The target was a bacterial recombinase of the phage RecT family, possibly a single domain of it: MINDERTKNKFKELLGNKAAGFLTSLLNTTNGNKQLQEAEPQSVLKAGAIAATLDLPIDPNLGFAYVVPYKRKYKDNRGNWQEKNEAQFQLGYKGFIQLAIRTGQYKKN

The starting design was an 81-residue minibinder with three helices: SRKRLKRKLRKLLKKFKKLMKKLMKKLFGDDDDDDDDEAMLKSVRRNLRNFVRHYDSGDPDEGVRIAERAVASLERILRRL

The site combined a largely hydrophobic helical surface, including target Ile50, Leu54, Phe96 and Leu99, with strands carrying target Arg72 and Gln88 to Leu91. Binder helix 1 lay mainly against the target's Lys46 to Leu54 stretch, helix 2 followed the strands toward target Phe96, and helix 3 covered target Phe96 to Thr103. All structures and rankings here are computational predictions, and none was tested by experiment. Below, residues belong to the binder unless marked as the target's.

## Trial 1

D37S, R46D and S73L together ranked worse than the starting design, the first parent sequence. Ser73 had hydrogen-bonded to the backbone of target Leu99. Leucine packed against target Leu99 and Arg102 but had no hydroxyl for that bond, a possible cost. Positions 37 and 46 had contributed little contact.

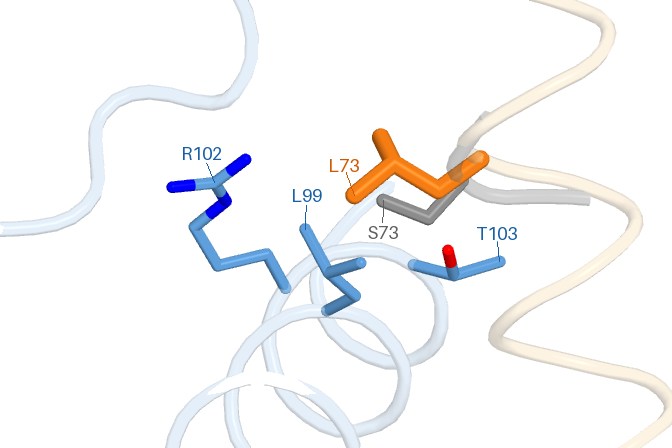
S73L beside target Leu99, Arg102 and Thr103, with the old side chain gray, the new one orange and target residues blue. Here and below, any dashes link polar atoms that lie close in one sampled model; the discussion ignores those that don't recur across predictions.

## Trial 2

With F16I, I66F and S73F, the design ranked far worse and could not be placed reliably on the target. Phe16 had rested against target Leu91, Phe96 and Leu99, and Ile66 against target Phe96, Ile97 and Ala100. Shrinking one side chain while adding rings nearby may have spoiled the fit around this shared patch.

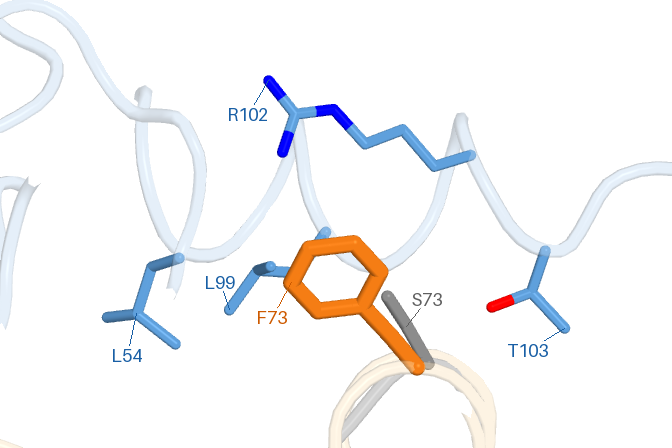
S73F, laid onto the parent's pose, with target Leu54, Leu99, Arg102 and Thr103.

## Trial 3

D31E and R69S left the ranking about the same. Serine kept Arg69's contact with target Ala100 but lost the packing and backbone hydrogen bond to target Thr103, which were apparently dispensable. Asp31 had only grazed target Lys46, and glutamate found no lasting partner.

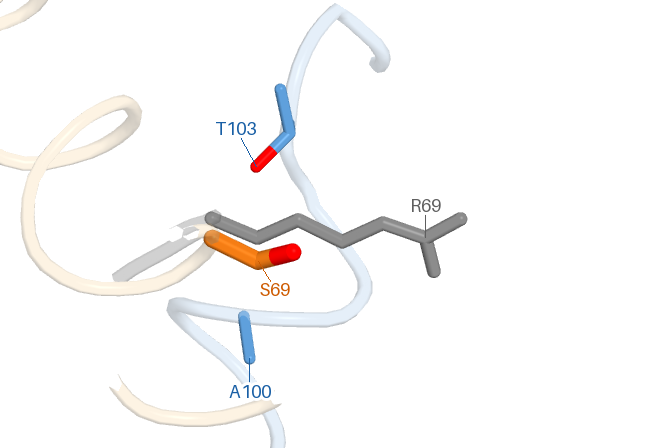
R69S with target Ala100 and Thr103.

## Trial 4

The combination of R46K, R69K and R76L also ranked level with the parent sequence. Lys69 retained the contact with target Ala100 and the backbone hydrogen bond to target Thr103. Leu76 packed against target Tyr106, which arginine had just brushed, and Asp37 gained a salt bridge to target Lys46, without net benefit.

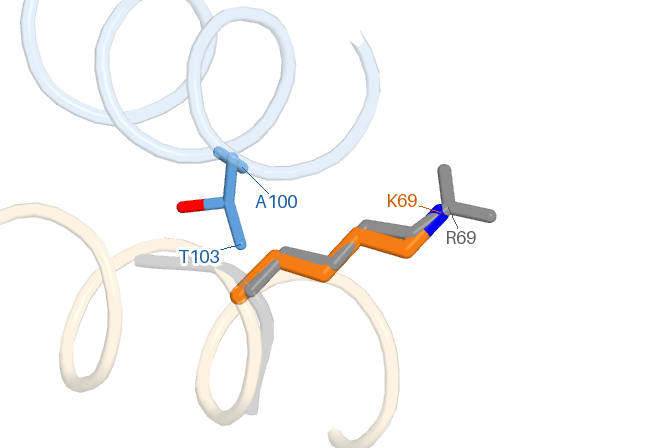
R69K with target Ala100 and Thr103.

## Trial 5

Little changed in rank with R46Y and R69N. Asparagine reproduced Arg69's contacts with target Ala100 and Thr103, while Tyr46 made no persistent contact. Position 69 seemed to need neither length nor positive charge.

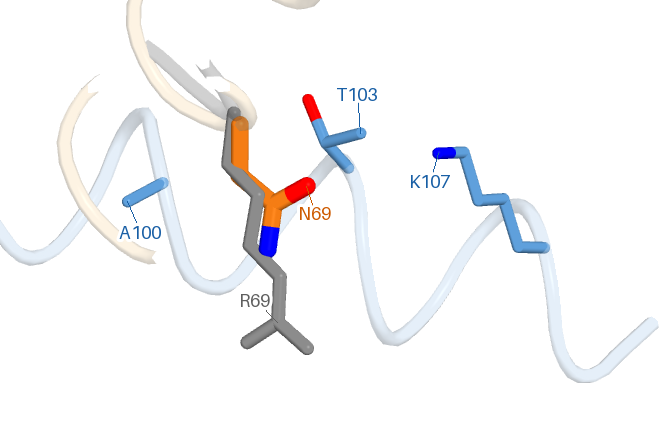
R69N with target Ala100, Thr103 and Lys107.

## Trial 6

L23R, F28L and D37A ranked far worse, with no dependable binding mode. Leu23 had packed on target Thr53 and Leu54, and Phe28 on target Lys46, Ala49 and Ile50. Placing a charge against that largely nonpolar surface was a plausible cause, although the substitutions were not separated.

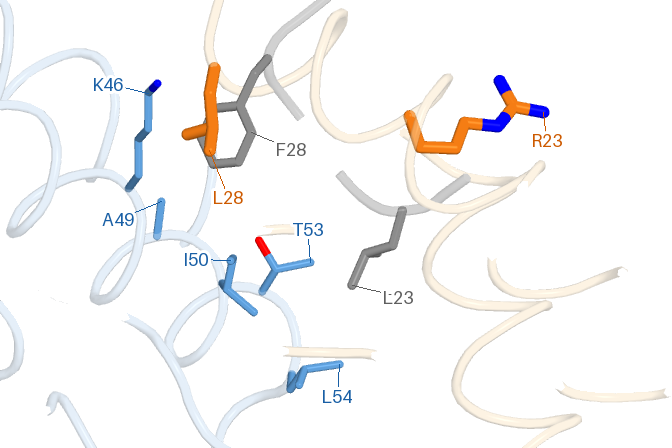
F28L and L23R with target Lys46, Ala49, Ile50, Thr53 and Leu54.

## Trial 7

The variant carrying N47W, Y55M and L74R ranked far worse, and its position on the target was uncertain. Asn47 had hydrogen-bonded to the backbone of target Leu91, where a bulky indole may have fitted poorly. Tyr55 and Leu74 had been marginal contacts, though arginine at 74 could have disturbed the binder's own packing.

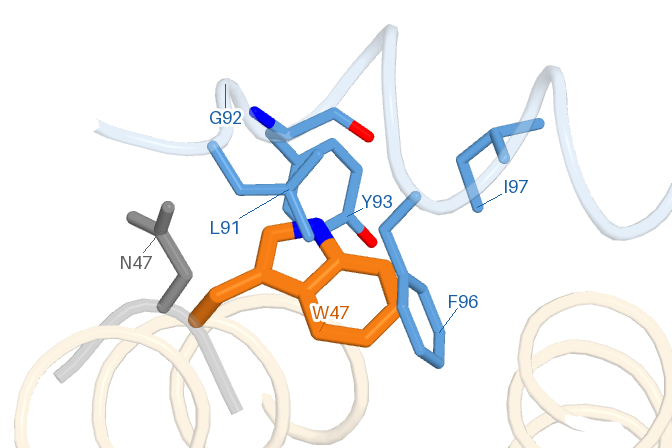
N47W, laid onto the parent's pose, with target Leu91, Gly92, Tyr93, Phe96 and Ile97.

## Trial 8

Pairing F28D with A67D ranked far worse and gave no convincing complex. Phe28 had covered target Ala49 and Ile50, and Ala67 had sat at the edge of target Phe96. Carboxylates are costly to remove from water, so either could have been unwelcome beside these hydrophobic residues.

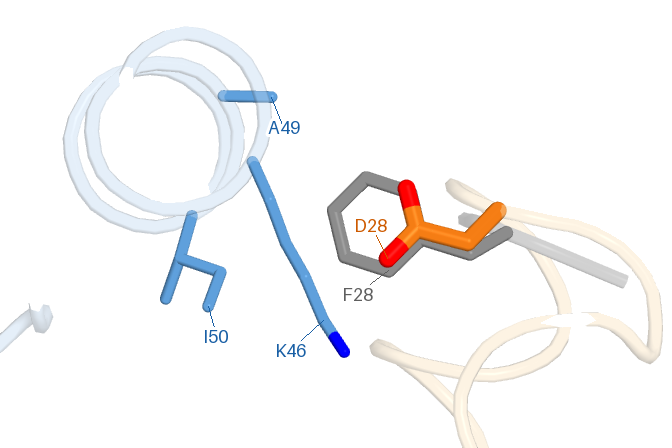
F28D, laid onto the parent's pose, with target Lys46, Ala49 and Ile50.

## Trial 9

L27F, N47H and A72S ranked worse. Where Leu27 had packed on target Ile50 and Thr53, phenylalanine met target Lys10, Phe11, Leu14 and Ala49. Helix 1 appeared to shift, with Phe16 leaving target Phe96, and Met20 and Leu23 leaving target Leu54. His47 preserved the hydrogen bond to target Leu91 and Ser72 touched target Thr103, so the rearrangement was the likelier cost.

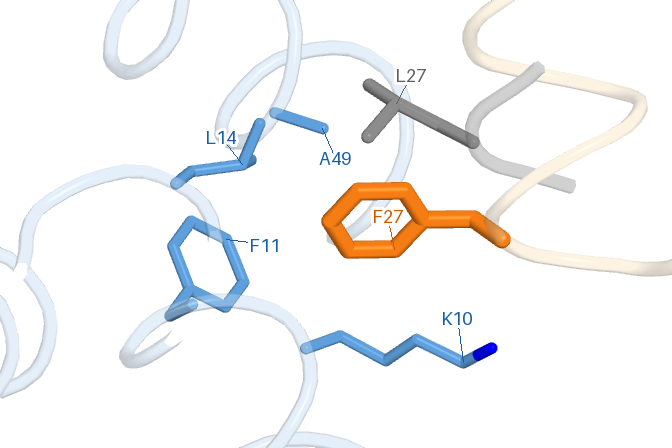
L27F, with the old binder laid onto the new pose, beside target Lys10, Phe11, Leu14 and Ala49.

## Trial 10

R46Q with R76D made no real difference to the ranking. Gln46 did not engage the target, and Asp76, like the arginine before it, only skimmed target Tyr106. Tolerance of a charge reversal suggested that position 76 was peripheral.

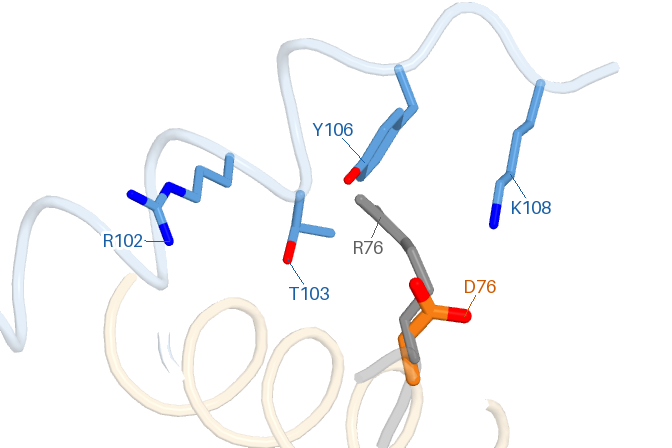
R76D with target Arg102, Thr103, Tyr106 and Lys108.

## Trial 11

Introducing M40Y, A67D and S73P made the design rank far worse, with no trustworthy placement. Met40 had packed on target Phe89, where tyrosine may have been too large. Proline removed Ser73's hydroxyl and probably strained helix 3, while aspartate again put a charge near target Phe96.

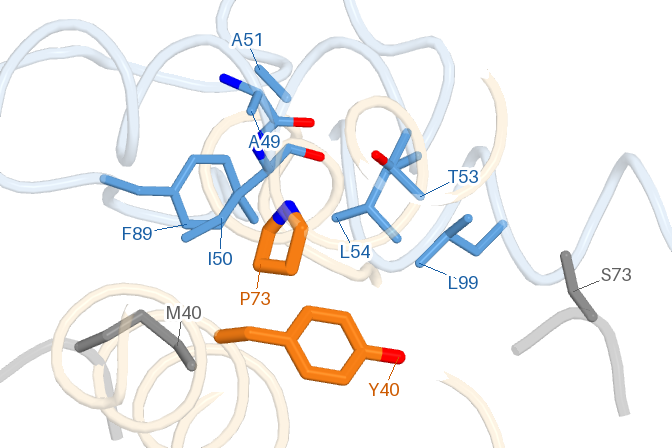
M40Y and S73P, laid onto the parent's pose, with target residues including Ile50, Leu54, Phe89 and Leu99.

## Trial 12

A39R and M40V ranked better, and this variant became the parent sequence. Ala39 had touched only target Gln88, whereas arginine also reached target Tyr70, despite the like charge of target Arg72 nearby. Val40 kept methionine's contact with target Phe89 and added target Gln88. Elsewhere, Asn47 gained a hydrogen bond to the backbone of target Gly92, and Asp37 paired with target Lys46. The two substitutions may have seated helix 2 more closely along the strands.

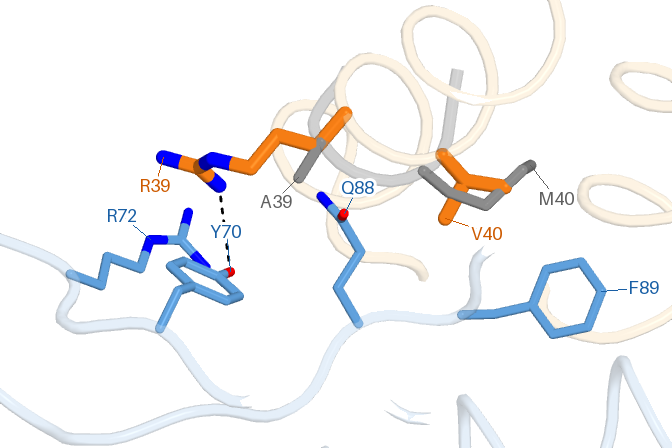
A39R and M40V with target Tyr70, Arg72, Gln88 and Phe89.

## Trial 13

Against the new parent sequence, F16Q, D33R and L81F ranked far worse, and no reliable pose emerged. Glutamine replaced a ring suited to the hydrophobic patch at target Leu91. Asp33 had formed a salt bridge with target Arg72, which arginine would be expected to repel. Leu81 had packed on target Thr53, and any of these changes could have contributed.

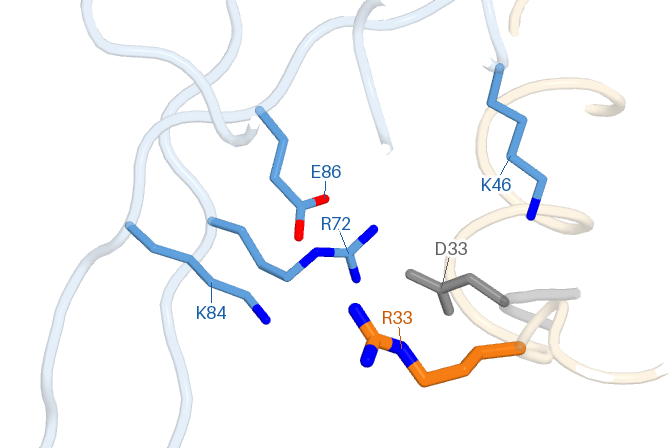
D33R with target Lys46, Arg72, Lys84 and Glu86.

## Trial 14

F28L, S73D and L74V ranked about even with the parent sequence. Leu28 retained only target Lys46 among phenylalanine's partners, and Val74 remained marginal. Asp73 exchanged serine's hydrogen bond to target Leu99 for a salt bridge with target Arg102, so gains and losses may have cancelled. F28L was tolerable here, which pointed toward L23R as the problem in trial 6.

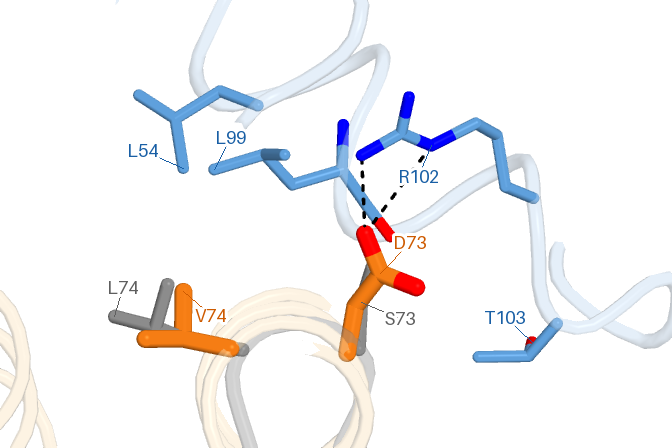
S73D and L74V with target Leu54, Leu99, Arg102 and Thr103.

## Trial 15

Together, D35E, D36F and S73E ranked better and were carried into the parent sequence. Glu35 kept the salt bridge to target Arg72 and added packing against it. Phe36 gave up aspartate's salt bridge to target Lys46 but lay against target Ser43, Lys46 and Ala47. Glu73 lost serine's hydrogen bond and packed on target Leu99 and Arg102, while Arg39 gained a salt bridge to target Glu86 and a backbone hydrogen bond to target Gln88. Broader packing along helix 2 may have outweighed some lost helix 1 contacts, but no single substitution could be credited.

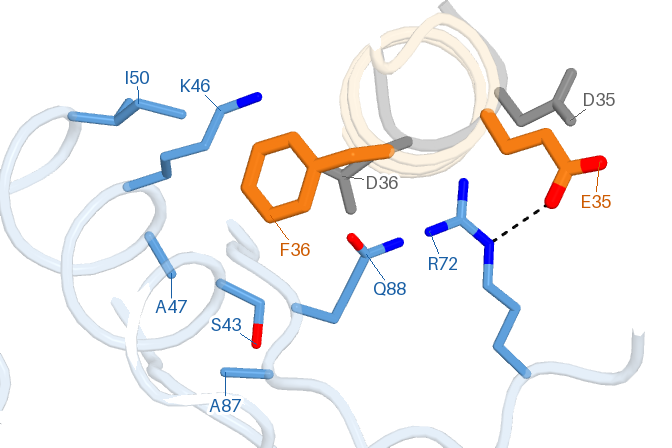
D36F and D35E with target residues including Ser43, Lys46, Ala47 and Arg72.

## Trial 16

Three tryptophans, E35W, N47W and E73W, ranked far worse. Trp35 abandoned target Arg72 for target Ile50 and Gln88. Trp47 spread over target Leu91 to Tyr93 and Phe96 but lost the hydrogen bond to the backbone, and Trp73 extended to target Tyr106. Phe16 and Leu27 both lost packing, suggesting that the extra bulk displaced helix 1 as well as removing polar anchors.

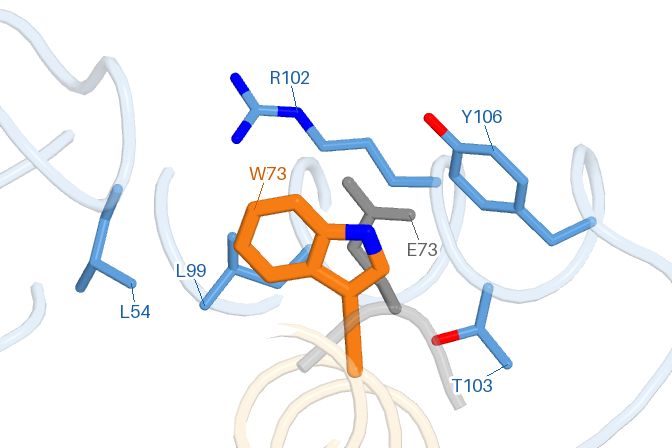
E73W with target Leu54, Leu99, Arg102, Thr103 and Tyr106.

## Trial 17

After S43G and R80F, the ranking was essentially unchanged, and the parent sequence was retained. Ser43 had only lightly touched target Gln88 to Gln90, and neither new residue made a stable contact. Arg39 traded its links to target Glu86 and the Gln88 backbone for a hydrogen bond to target Tyr70, apparently an equivalent arrangement.

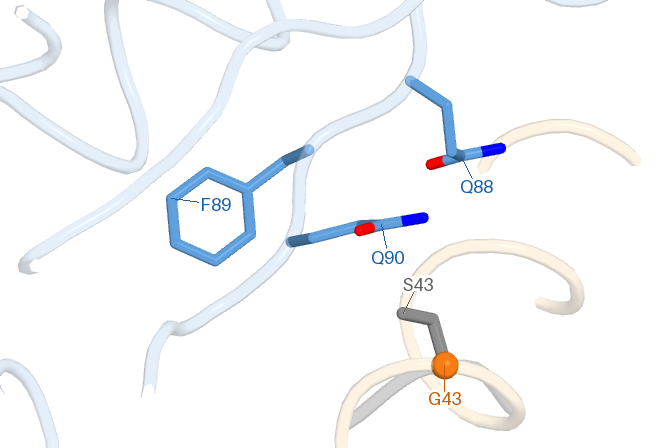
S43G with target Gln88, Phe89 and Gln90.

## What the predictions favor

The best design came from trial 15 and carried D35E, D36F, A39R, M40V and S73E. It ranked far better than the start, with a confidently predicted interface.

Its sequence was: SRKRLKRKLRKLLKKFKKLMKKLMKKLFGDDDDDEFDERVLKSVRRNLRNFVRHYDSGDPDEGVRIAERAVAELERILRRL

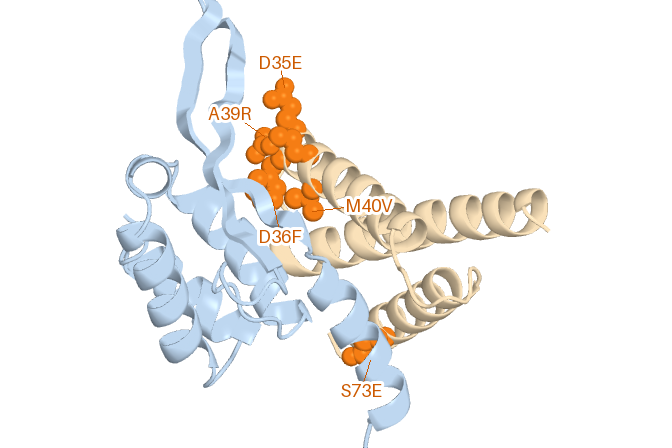
The final complex, with the target pale blue, the binder pale orange and side chains that differ from the start as orange spheres.

The predictions favored a hydrophobic core, with Phe16, Leu48 and Phe51 around target Phe96, and Leu23, Met24, Leu27 and Phe28 along target Ile50 and Thr53. On helix 2, the preferred combination was an aromatic residue at 36 against the target helix, arginine at 39 across the strands, compact valine at 40, and asparagine at 47 bonding to the backbone of target Leu91. Acidic residues at 33 and 35 complemented target Arg72. Position 73, beside target Arg102, accommodated serine or an acid, while positions 46, 69 and 76 tolerated varied side chains.

The changes to avoid, inferred from grouped substitutions, were charges at 23, 28 or 67, loss of the ring at 16, larger rings at 27, 40 or 47, and bulky hydrophobic residues or proline at 73. Added packing was favored where it left the hydrophobic core largely in place and preserved the polar anchors to target Arg72 and Leu91.